Scientist: What part of the target does this binder cover?

Colleague: The target is a HicA family toxin from an Acidimicrobiaceae bacterium, the toxin half of a toxin-antitoxin pair. The binder, a nanobody, covers a patch rich in basic side chains, bordered by a greasy strip on a helix near the chain's end and by an acidic loop residue.

Scientist: Here are the sequences, each numbered straight along its chain.
Target: MVRPVSEFPALKANKVLRMLHRIGYRSVRQSGSHVRLEAEGRKPIVFSTHAGQEVPPRHLRDMLVEKAGLSDQEIDALL
Starting nanobody: DVQLVESGGGLVQPGGSLRLSCAASGDISKFDGLGWYRQAPGKQRELVATIFSKNDPFYADSVKGRFTISRDNAKNTVYLQMNSLRPEDTAVYYCNAVKEISILSPEPYWGQGTLVTVSS

Co-folded model of the target and the binder:
Amino acid sequence: MVRPVSEFPALKANKVLRMLHRIGYRSVRQSGSHVRLEAEGRKPIVFSTHAGQEVPPRHLRDMLVEKAGLSDQEIDALL
Amino acid sequence: DVQLVESGGGLVQPGGSLRLSCAASGDISKFDGLGWYRQAPGKQRELVATIFSKNDPFYADSVKGRFTISRDNAKNTVYLQMNSLRPEDTAVYYCNAVKEISILSPEPYWGQGTLVTVSS
């Protein structure tokens, strides 16, 4: 069963970036405030780096589920 | 400029154990992300486990509870203890090292791989 948006927190952009690095993403290109992240075997993510900005729950779910392809158990290990 | 050399691979029966080692030519305490990936024939390379500078491991779901990643900074070595091995664990295992990101990440350092075959 796909984990619903309501089970995801809003998190600071810096925290999300560190989570993505832990699962293999690297910052490979930057254009203004946006950074492209790539990981072996996962879909790329374009990410906003505005300081102090939060990543909304819907965007966090998209990154972890749709782009990174994590299972619910793997997501629990990160959150 | 770090070189990574994996060892410890081999042929093992299902249910058996192996310990992989990844020896680094340089100081691994300077690397924030260390990890193990694997690639089975005809498949994409996939993440197995990572360990970050604060001893914070992450495991792929397929290996959690069976594999343990660890680091010994004094020996410049990363380990992967693999228990309860299954035929689907058969793959070439690669060690990987990534420096902490301050602006843009450099390319990861990769080892040459060590083959693990799980077969009766």

Colleague: Nobody has measured binding here; both the structures and the effects we discuss come from a structure prediction model. In the starting model, binder Phe52 lies on target His21 and Arg22, Asp56 pairs with Arg22, Phe58 sits against Ile23, Glu74 and Leu78, and Glu107 pairs with Arg26. Framework residues Tyr37 and Arg45 rest on Glu40.

Scientist: Take p.Phe52Asp, p.Phe58Gly, p.Tyr59Gln and p.Ile101Val together. Phe52 and Phe58 have the contacts you describe, Tyr59 grazes Glu74, and Ile101 touches His21. Tell me whether this mutant gains or loses affinity for the target.

Colleague: It is predicted to lose affinity, by a wide margin, so the working design stays. The model finds no placement it trusts, so new contacts can't be read. Removing two large aromatic side chains probably hurts, though four mutations came together.

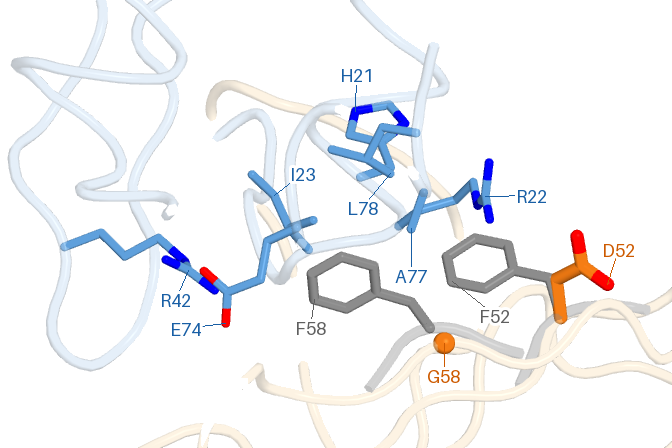
The p.Phe52Asp and p.Phe58Gly mutations laid onto the earlier pose, with old side chains gray, new ones orange and target residues, including His21, Arg22, Glu74 and Leu78, blue. In every panel, a dashed line is a polar contact in that particular model; the description keeps to bonds found in a majority of the models.

Scientist: Now p.Phe52Trp alone, at the same spot over His21 and Arg22. Does this mutant hold on to the target more tightly?

Colleague: Seemingly yes, and the predicted gain is large; it becomes the working design. Trp52 still covers His21 and Arg22, and its side chain adds a hydrogen bond to the backbone of His21. Nearby, Asn55 now touches Arg22 and Glu100 hydrogen-bonds to His21, while Asp56 loses its salt bridge with Arg22. Trp is larger than Phe and can hydrogen-bond, which probably helps.

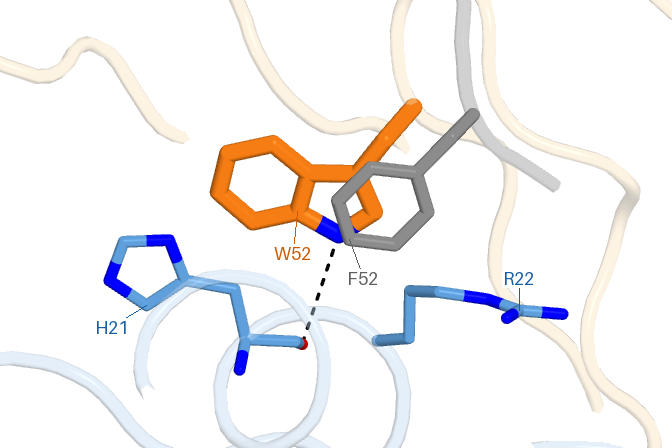
The p.Phe52Trp mutation beside target residues His21 and Arg22.

Scientist: Next, p.Pro57Leu with p.Glu100Trp. Pro57 only grazes Arg22; Glu100 has that hydrogen bond to His21. I'd be much obliged if you could tell me whether the pair improves the affinity of this binder for the target.

Colleague: No, predicted affinity drops sharply, and the working design is unchanged. The model can't settle this mutant on the target. Trp100 gives up an acidic group that faced a basic patch, a plausible cause, but Pro57 changed too.

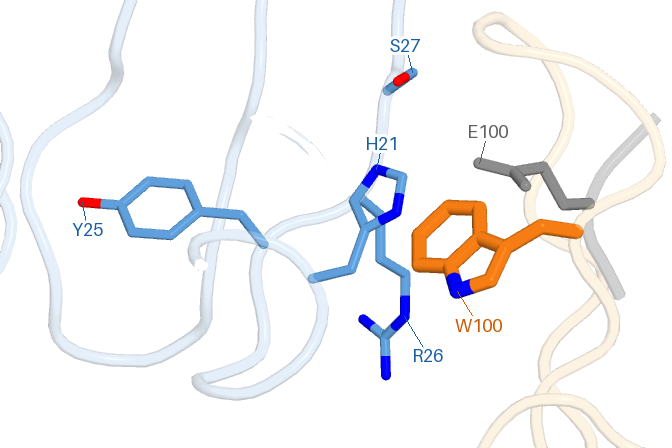
The p.Glu100Trp mutation, with target residues His21, Tyr25, Arg26 and Ser27.

Scientist: And p.Asn55Gln with p.Glu100Asp? Asn55 leans on Arg22, and Glu100 is bonded to His21 as before. Is this mutant worse at binding the target than the working design?

Colleague: Yes, it is predicted to be worse, so it isn't carried forward. Gln55 still lies on Arg22, but Asp100 has no lasting contact with the target. Ile101 picks up His21, and Thr50 leaves Arg22. Asp keeps the charge on a shorter side chain, so reach may matter at 100.

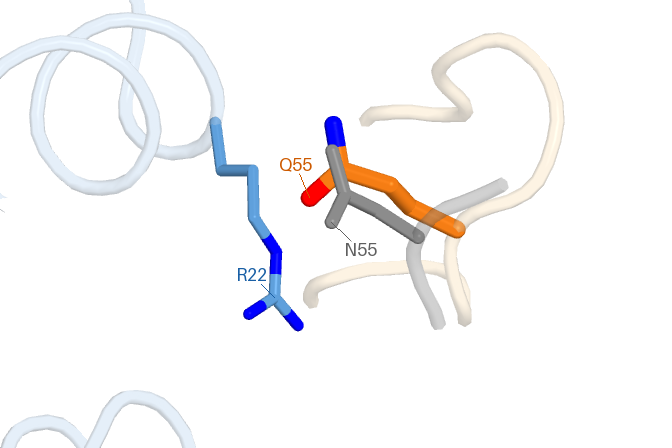
The p.Asn55Gln mutation beside target residue Arg22.

Scientist: Consider p.Tyr59Phe with p.Pro108Arg. Tyr59 grazes Glu74, and Pro108 sits against Arg26. Is binding lost with this pair?

Colleague: Yes, binding is predicted to decline, and steeply. The working design stands. No dependable pose emerges to show the new contacts. Arg108 would put a positive charge near Arg26, so repulsion is a fair suspicion, though not one this pair can prove.

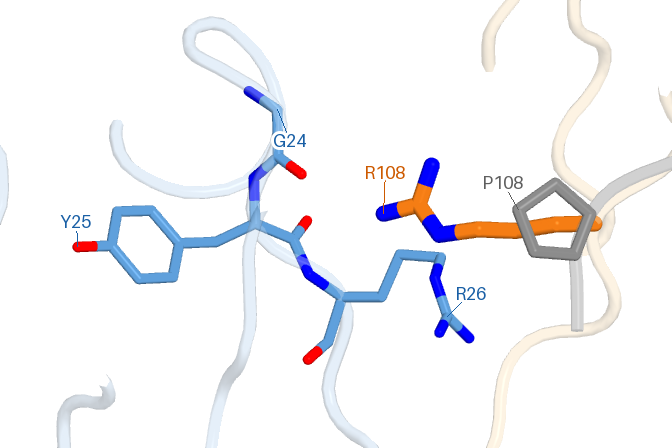
The p.Pro108Arg mutation laid onto the earlier pose, with target residues Gly24, Tyr25 and Arg26.

Scientist: Then p.Thr50Ala, p.Asp56Glu, p.Glu100Thr and p.Pro108Trp. Thr50 touches Arg22 and its side chain hydrogen-bonds to that residue's backbone; Asp56 bonds to Arg22 through its own backbone; Glu100 bonds to His21; Pro108 rests on Arg26. Predict the outcome of this mutant on complex formation with the target.

Colleague: Complex formation is predicted to be strongly disfavoured, and nothing is carried forward. Again, the modelled placement is too uncertain to read. Thr50 and Glu100 both lose polar groups that were bonding, which may contribute, but the four mutations can't be separated.

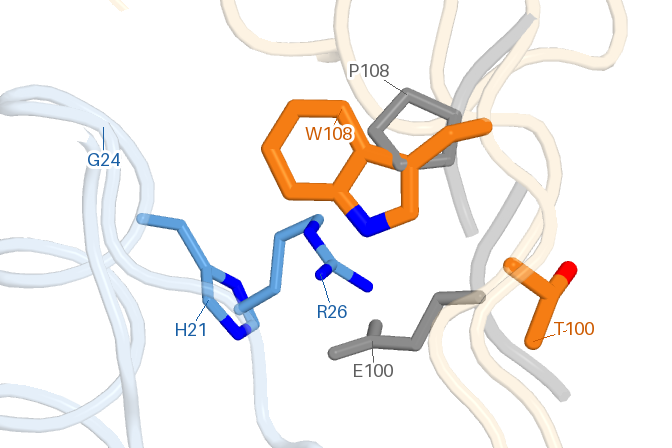
The p.Glu100Thr and p.Pro108Trp mutations laid onto the earlier pose, with target residues His21, Gly24 and Arg26.

Scientist: What about p.Gly33Val, p.Phe58Tyr, p.Ser105Asp and p.Pro106Val? Gly33 has no lasting contact. Phe58 covers Arg22, Ile23, Glu74 and Leu78. Ser105 makes backbone hydrogen bonds to Arg26 and Ser27, and Pro106 makes one to Arg26. Tell me whether this mutant gains or loses affinity for the target.

Colleague: It is predicted to lose a great deal of affinity, so the working design remains. The model gives no pose worth interpreting, and with four mutations at once I can't say which matters.

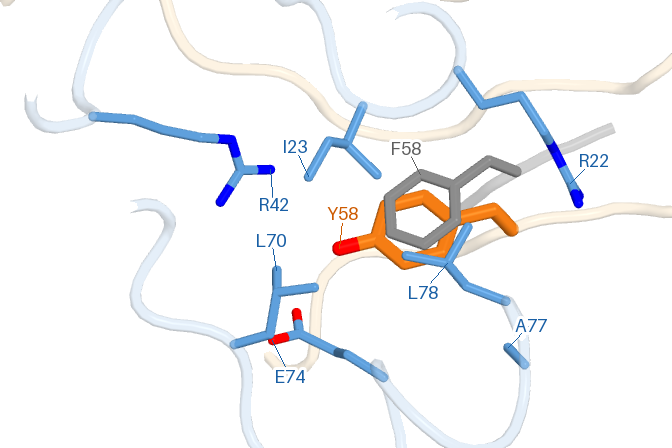
The p.Phe58Tyr mutation, with target residues including Arg22, Ile23, Glu74 and Leu78.

Scientist: A single one: p.Glu107Ile. In the working design, Glu107 just grazes Arg26. Does this mutant hold on to the target more tightly?

Colleague: Seemingly not; its predicted grip loosens, and it is set aside. Ile107 has no steady contact. Ile103 gains Asn14, Arg18 and a backbone hydrogen bond to His21, but Leu104 leaves Ser27 and Arg29, and Thr50 leaves Arg22. Losing a negative charge near Arg26 is a likely cost.

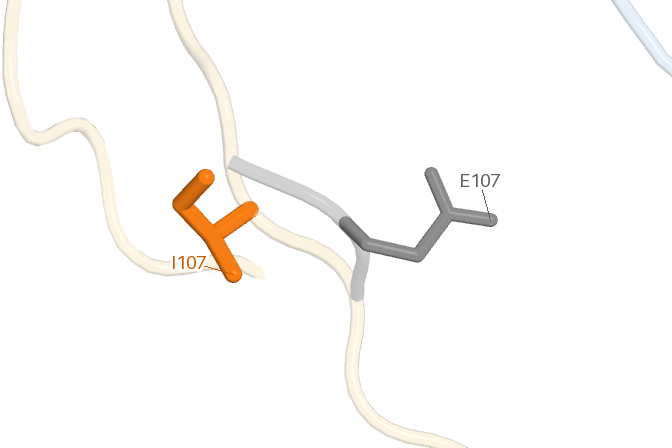
The p.Glu107Ile mutation, with the old binder laid onto the new pose and no target residue close enough to be drawn.

Scientist: Try p.Tyr59Phe again, now with p.Leu104Asn. Tyr59 grazes Glu74; Leu104 lies on Ser27 and Arg29. I'd be much obliged if you could tell me whether this improves the affinity of this binder for the target.

Colleague: No, predicted affinity drops by a large amount, and the working design holds. Phe59 grazes Glu74 just as Tyr59 did, while Asn104 touches nothing steadily. Contacts from Thr50 and Asn55 to Arg22, and from Glu100 to His21, vanish as well. Swapping a greasy side chain for a polar one at 104 is the likelier problem.

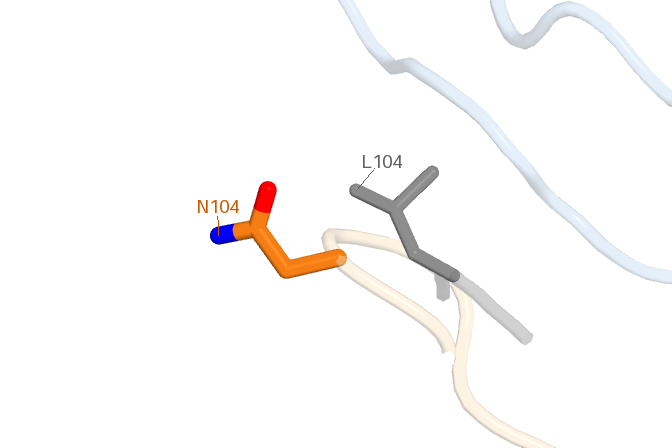
The p.Leu104Asn mutation, with the old binder laid onto the new pose and no target residue close enough to be drawn.

Scientist: Now p.Asp56Arg with p.Pro108Asp. Asp56 bonds to Arg22 through its backbone, and Pro108 rests on Arg26. Is this mutant worse at binding the target than the working design?

Colleague: No, it is predicted to be better, and it becomes the working design. Arg56 keeps the backbone bond to Arg22, while its side chain reaches the backbone of Asp76 and Leu79 and lies on Ala77. Asp108 forms a salt bridge with Arg26. The pose shifts: Pro106 gains His21, but Tyr37 leaves Glu40. Opposite charges at 108 and Arg26 probably help, though the pair shares the credit.

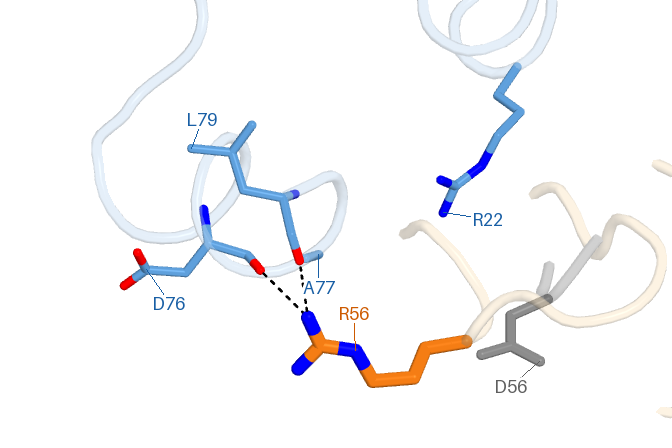
The p.Asp56Arg mutation, with target residues Arg22, Asp76, Ala77 and Leu79.

Scientist: On that new background, p.Val98Leu. Val98 grazes Arg26. Is binding lost with this mutation?

Colleague: Yes, binding is predicted to decline, so Val98 stays. Oddly, Leu98 touches more, covering His21 and Arg26, and Leu104 gains a backbone hydrogen bond to Ser27. Asn55 does leave Arg22, but the contacts don't really explain the result.

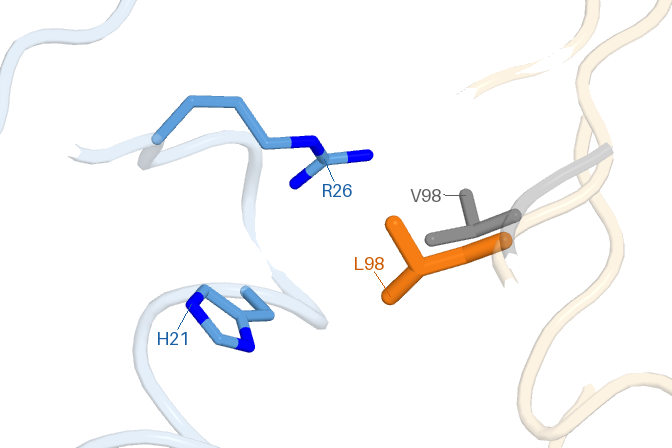
The p.Val98Leu mutation beside target residues His21 and Arg26.

Scientist: And p.Val98Leu joined by p.Ile103Met? Val98 grazes Arg26; Ile103 sits on Asn14 and Leu17. Predict the outcome of this mutant on complex formation with the target.

Colleague: Complex formation is predicted to be disfavoured, and the working design stays. Leu98 again covers His21 and Arg26. Met103 keeps Leu17 but drops Asn14, while Leu104 gains Val35. Since p.Val98Leu alone was already predicted to be worse, this doesn't show that Met103 does harm.

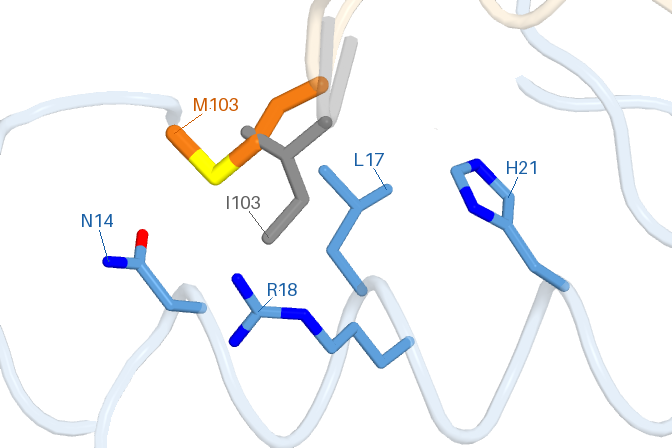
The p.Ile103Met mutation, with target residues Asn14, Leu17, Arg18 and His21.

Scientist: Just p.Pro106Val this time, where Pro106 rests on His21 and Arg26. Tell me whether this mutant gains or loses affinity for the target.

Colleague: Neither; predicted affinity is about the same, and Pro106 is kept. Val106 touches the same two residues. Both side chains are small and nonpolar, which fits the lack of change.

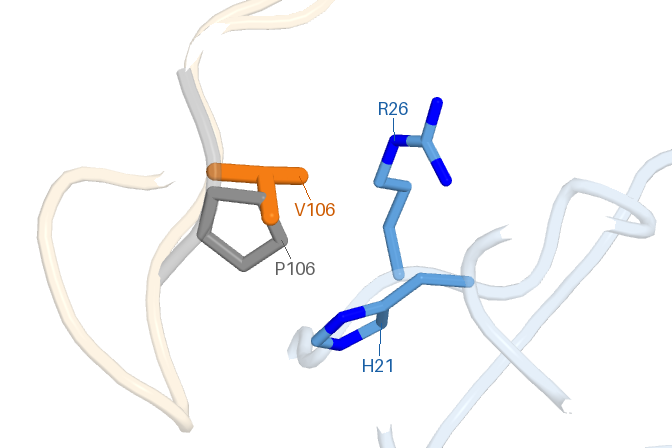
The p.Pro106Val mutation beside target residues His21 and Arg26.

Scientist: Next come p.Pro57Glu, p.Val98Ala, p.Ile103His and p.Pro106Gly. Pro57 has no steady contact, Val98 grazes Arg26, Ile103 sits on Asn14 and Leu17, and Pro106 covers His21 and Arg26. Does this mutant hold on to the target more tightly?

Colleague: Seemingly not; its predicted grip loosens badly, and none of it is kept. The modelled pose isn't reliable enough to give contacts. Three of the four mutations cut down or polarise nonpolar side chains facing the target, a possible cause that can't be pinned to one position.

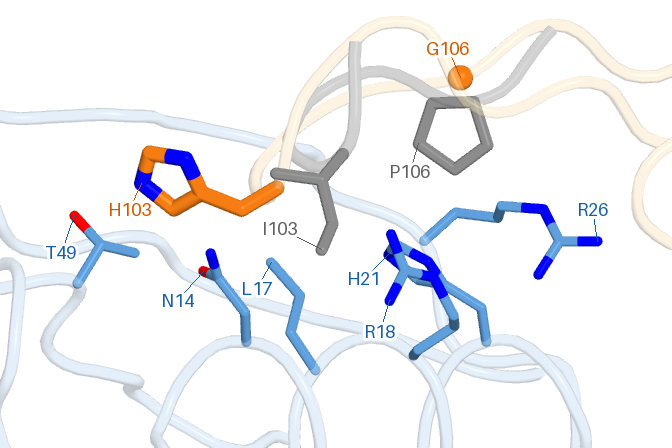
The p.Ile103His and p.Pro106Gly mutations laid onto the earlier pose, with target residues including Asn14, Leu17, His21 and Arg26.

Scientist: Back to position 55 with p.Asn55Thr; Asn55 lies on Arg22. I'd be much obliged if you could tell me whether it improves the affinity of this binder for the target.

Colleague: No, predicted affinity drops, and Asn55 stays. Thr55 still lies on Arg22, and Leu104 even gains a backbone hydrogen bond to Ser27, so the contacts offer no explanation.

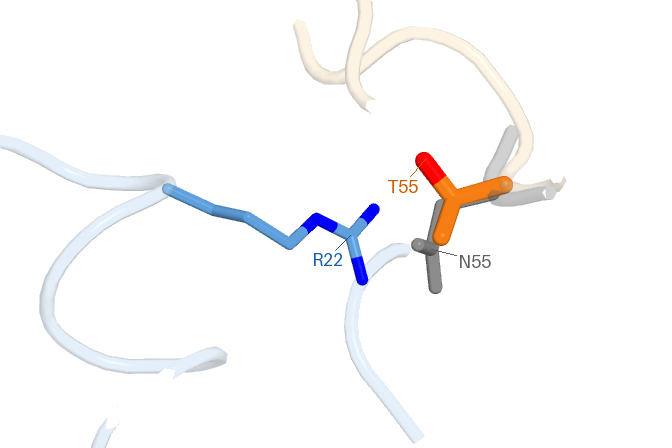
The p.Asn55Thr mutation beside target residue Arg22.

Scientist: Now p.Pro57Thr, p.Phe58Leu, p.Val98Tyr and p.Ile101Leu. Phe58 covers Ile23, Glu74 and Leu78, Val98 grazes Arg26, and Pro57 and Ile101 touch nothing steadily. Is this mutant worse at binding the target than the working design?

Colleague: No, it is predicted to be better, and all four mutations are carried forward. Leu58 trades Ile23 for Ala77 while keeping Glu74 and Leu78. Tyr98 covers His21 and Arg26, Thr57 grazes Ala77, and Leu101 still touches nothing steadily. Gln44 and Arg45 gain Glu40; Trp52 moves from His21 to Ala77, and Thr50 and Asn55 lose contacts with Arg22. Tyr98's aromatic ring may suit the basic pair, but the gain belongs to the group.

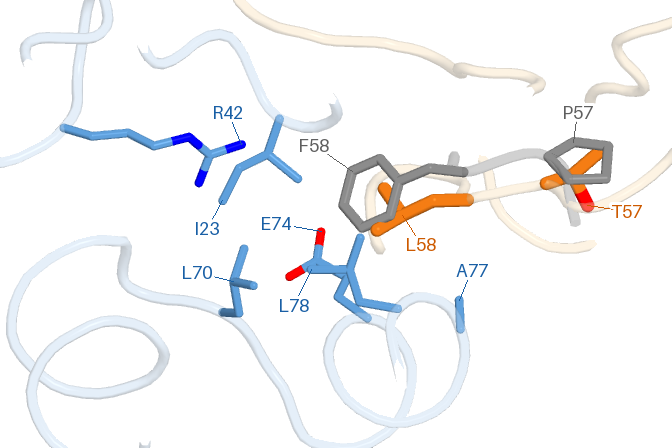
The p.Pro57Thr and p.Phe58Leu mutations, with target residues including Ile23, Glu74, Ala77 and Leu78.

Scientist: From there, p.Thr50Asp, p.Asn96Thr, p.Ile103Leu and p.Leu104Met. Thr50 grazes Arg22 and Asn96 grazes Arg26. Ile103 covers Asn14, Leu17 and Arg18, with a backbone hydrogen bond to His21; Leu104 touches Leu17 and Thr49. Is binding lost with this mutant?

Colleague: Yes, binding is predicted to decline, by a lot, and the working design is untouched. The model commits to no pose. Leu and Met are nonpolar like the residues they replace, so greasiness alone doesn't account for it, and the cause stays open.

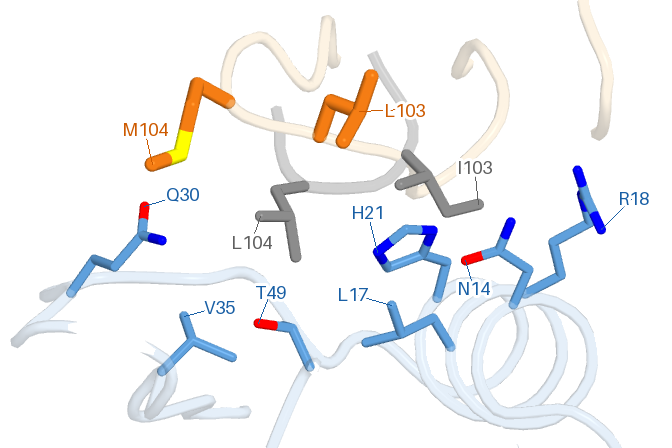
The p.Ile103Leu and p.Leu104Met mutations laid onto the earlier pose, with target residues including Asn14, Leu17, Arg18 and Thr49.

Scientist: And p.Thr50Val, p.Arg56Ser, p.Tyr59Phe and p.Ile103His? Thr50 grazes Arg22, Arg56 bonds to the backbone of Ala77 and Leu79, Tyr59 makes a backbone hydrogen bond to Gln73, and Ile103 has the contacts you just heard. Predict the outcome of this mutant on complex formation with the target.

Colleague: Complex formation is predicted to be strongly disfavoured, so the working design stays. Val50 and Ser56 merely graze Arg22, Phe59 grazes Glu74, and His103 holds nothing steadily. The pose shifts, and Trp52 and Leu58 both leave Ala77. Ser is too short to replace Arg56's reach, a likely part of the loss.

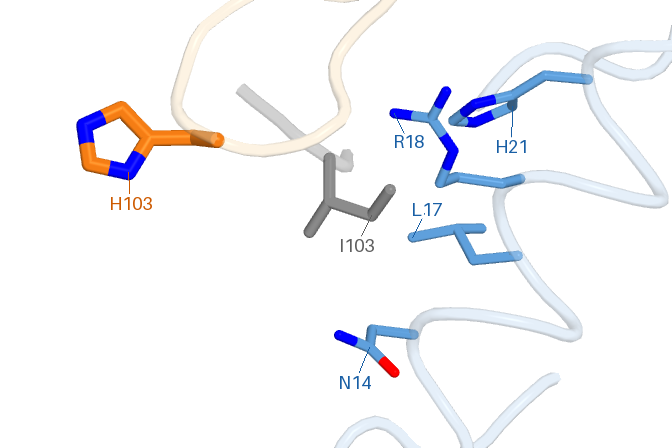
The p.Ile103His mutation, with target residues Asn14, Leu17, Arg18 and His21.

Scientist: So which design ends up best?

Colleague: The one carrying p.Phe52Trp, p.Asp56Arg, p.Pro57Thr, p.Phe58Leu, p.Val98Tyr, p.Ile101Leu and p.Pro108Asp, predicted to bind far better than the start.
Final nanobody: DVQLVESGGGLVQPGGSLRLSCAASGDISKFDGLGWYRQAPGKQRELVATIWSKNRTLYADSVKGRFTISRDNAKNTVYLQMNSLRPEDTAVYYCNAYKELSILSPEDYWGQGTLVTVSS

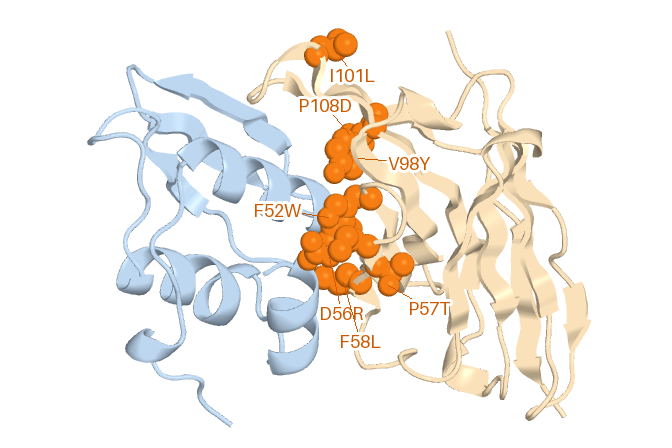
The whole final complex, target pale blue and binder pale orange, with the side chains that differ from the start as orange spheres.

Scientist: What does this target want from a binder, then?

Colleague: The predictions favor a large aromatic at 52, and Trp over Phe is the clearest lesson because it was tested alone. Against the helix carrying Glu74, Ala77 and Leu78, they favor a nonpolar side chain at 58, with Leu in the best design, and a long, hydrogen-bonding Arg at 56.

Toward the basic patch of Arg18, His21, Arg22 and Arg26, they favor acidic side chains: Glu at 100, where Asp, Thr and Trp all sat in losing mutants, Glu at 107, and Asp at 108, where Arg and Trp did too. Tyr at 98 came with a gain, whereas Leu there was predicted to be worse by itself. Ile103 and Leu104 are best left alone, since every mutant that changed them lost, though never with that change on its own. Position 106 tolerates Val, and Asn55 is worth keeping, for reasons the contacts don't show. In the framework, Arg45 pairs with Glu40 in the final model and was never varied.

What to avoid is positive charge facing Arg26, shortened side chains at 56 and 100, and polar replacements at 103 and 104. Except at 52, 55, 106 and 107, and for Leu at 98, these lessons rest on mutations made together, so treat them as leads.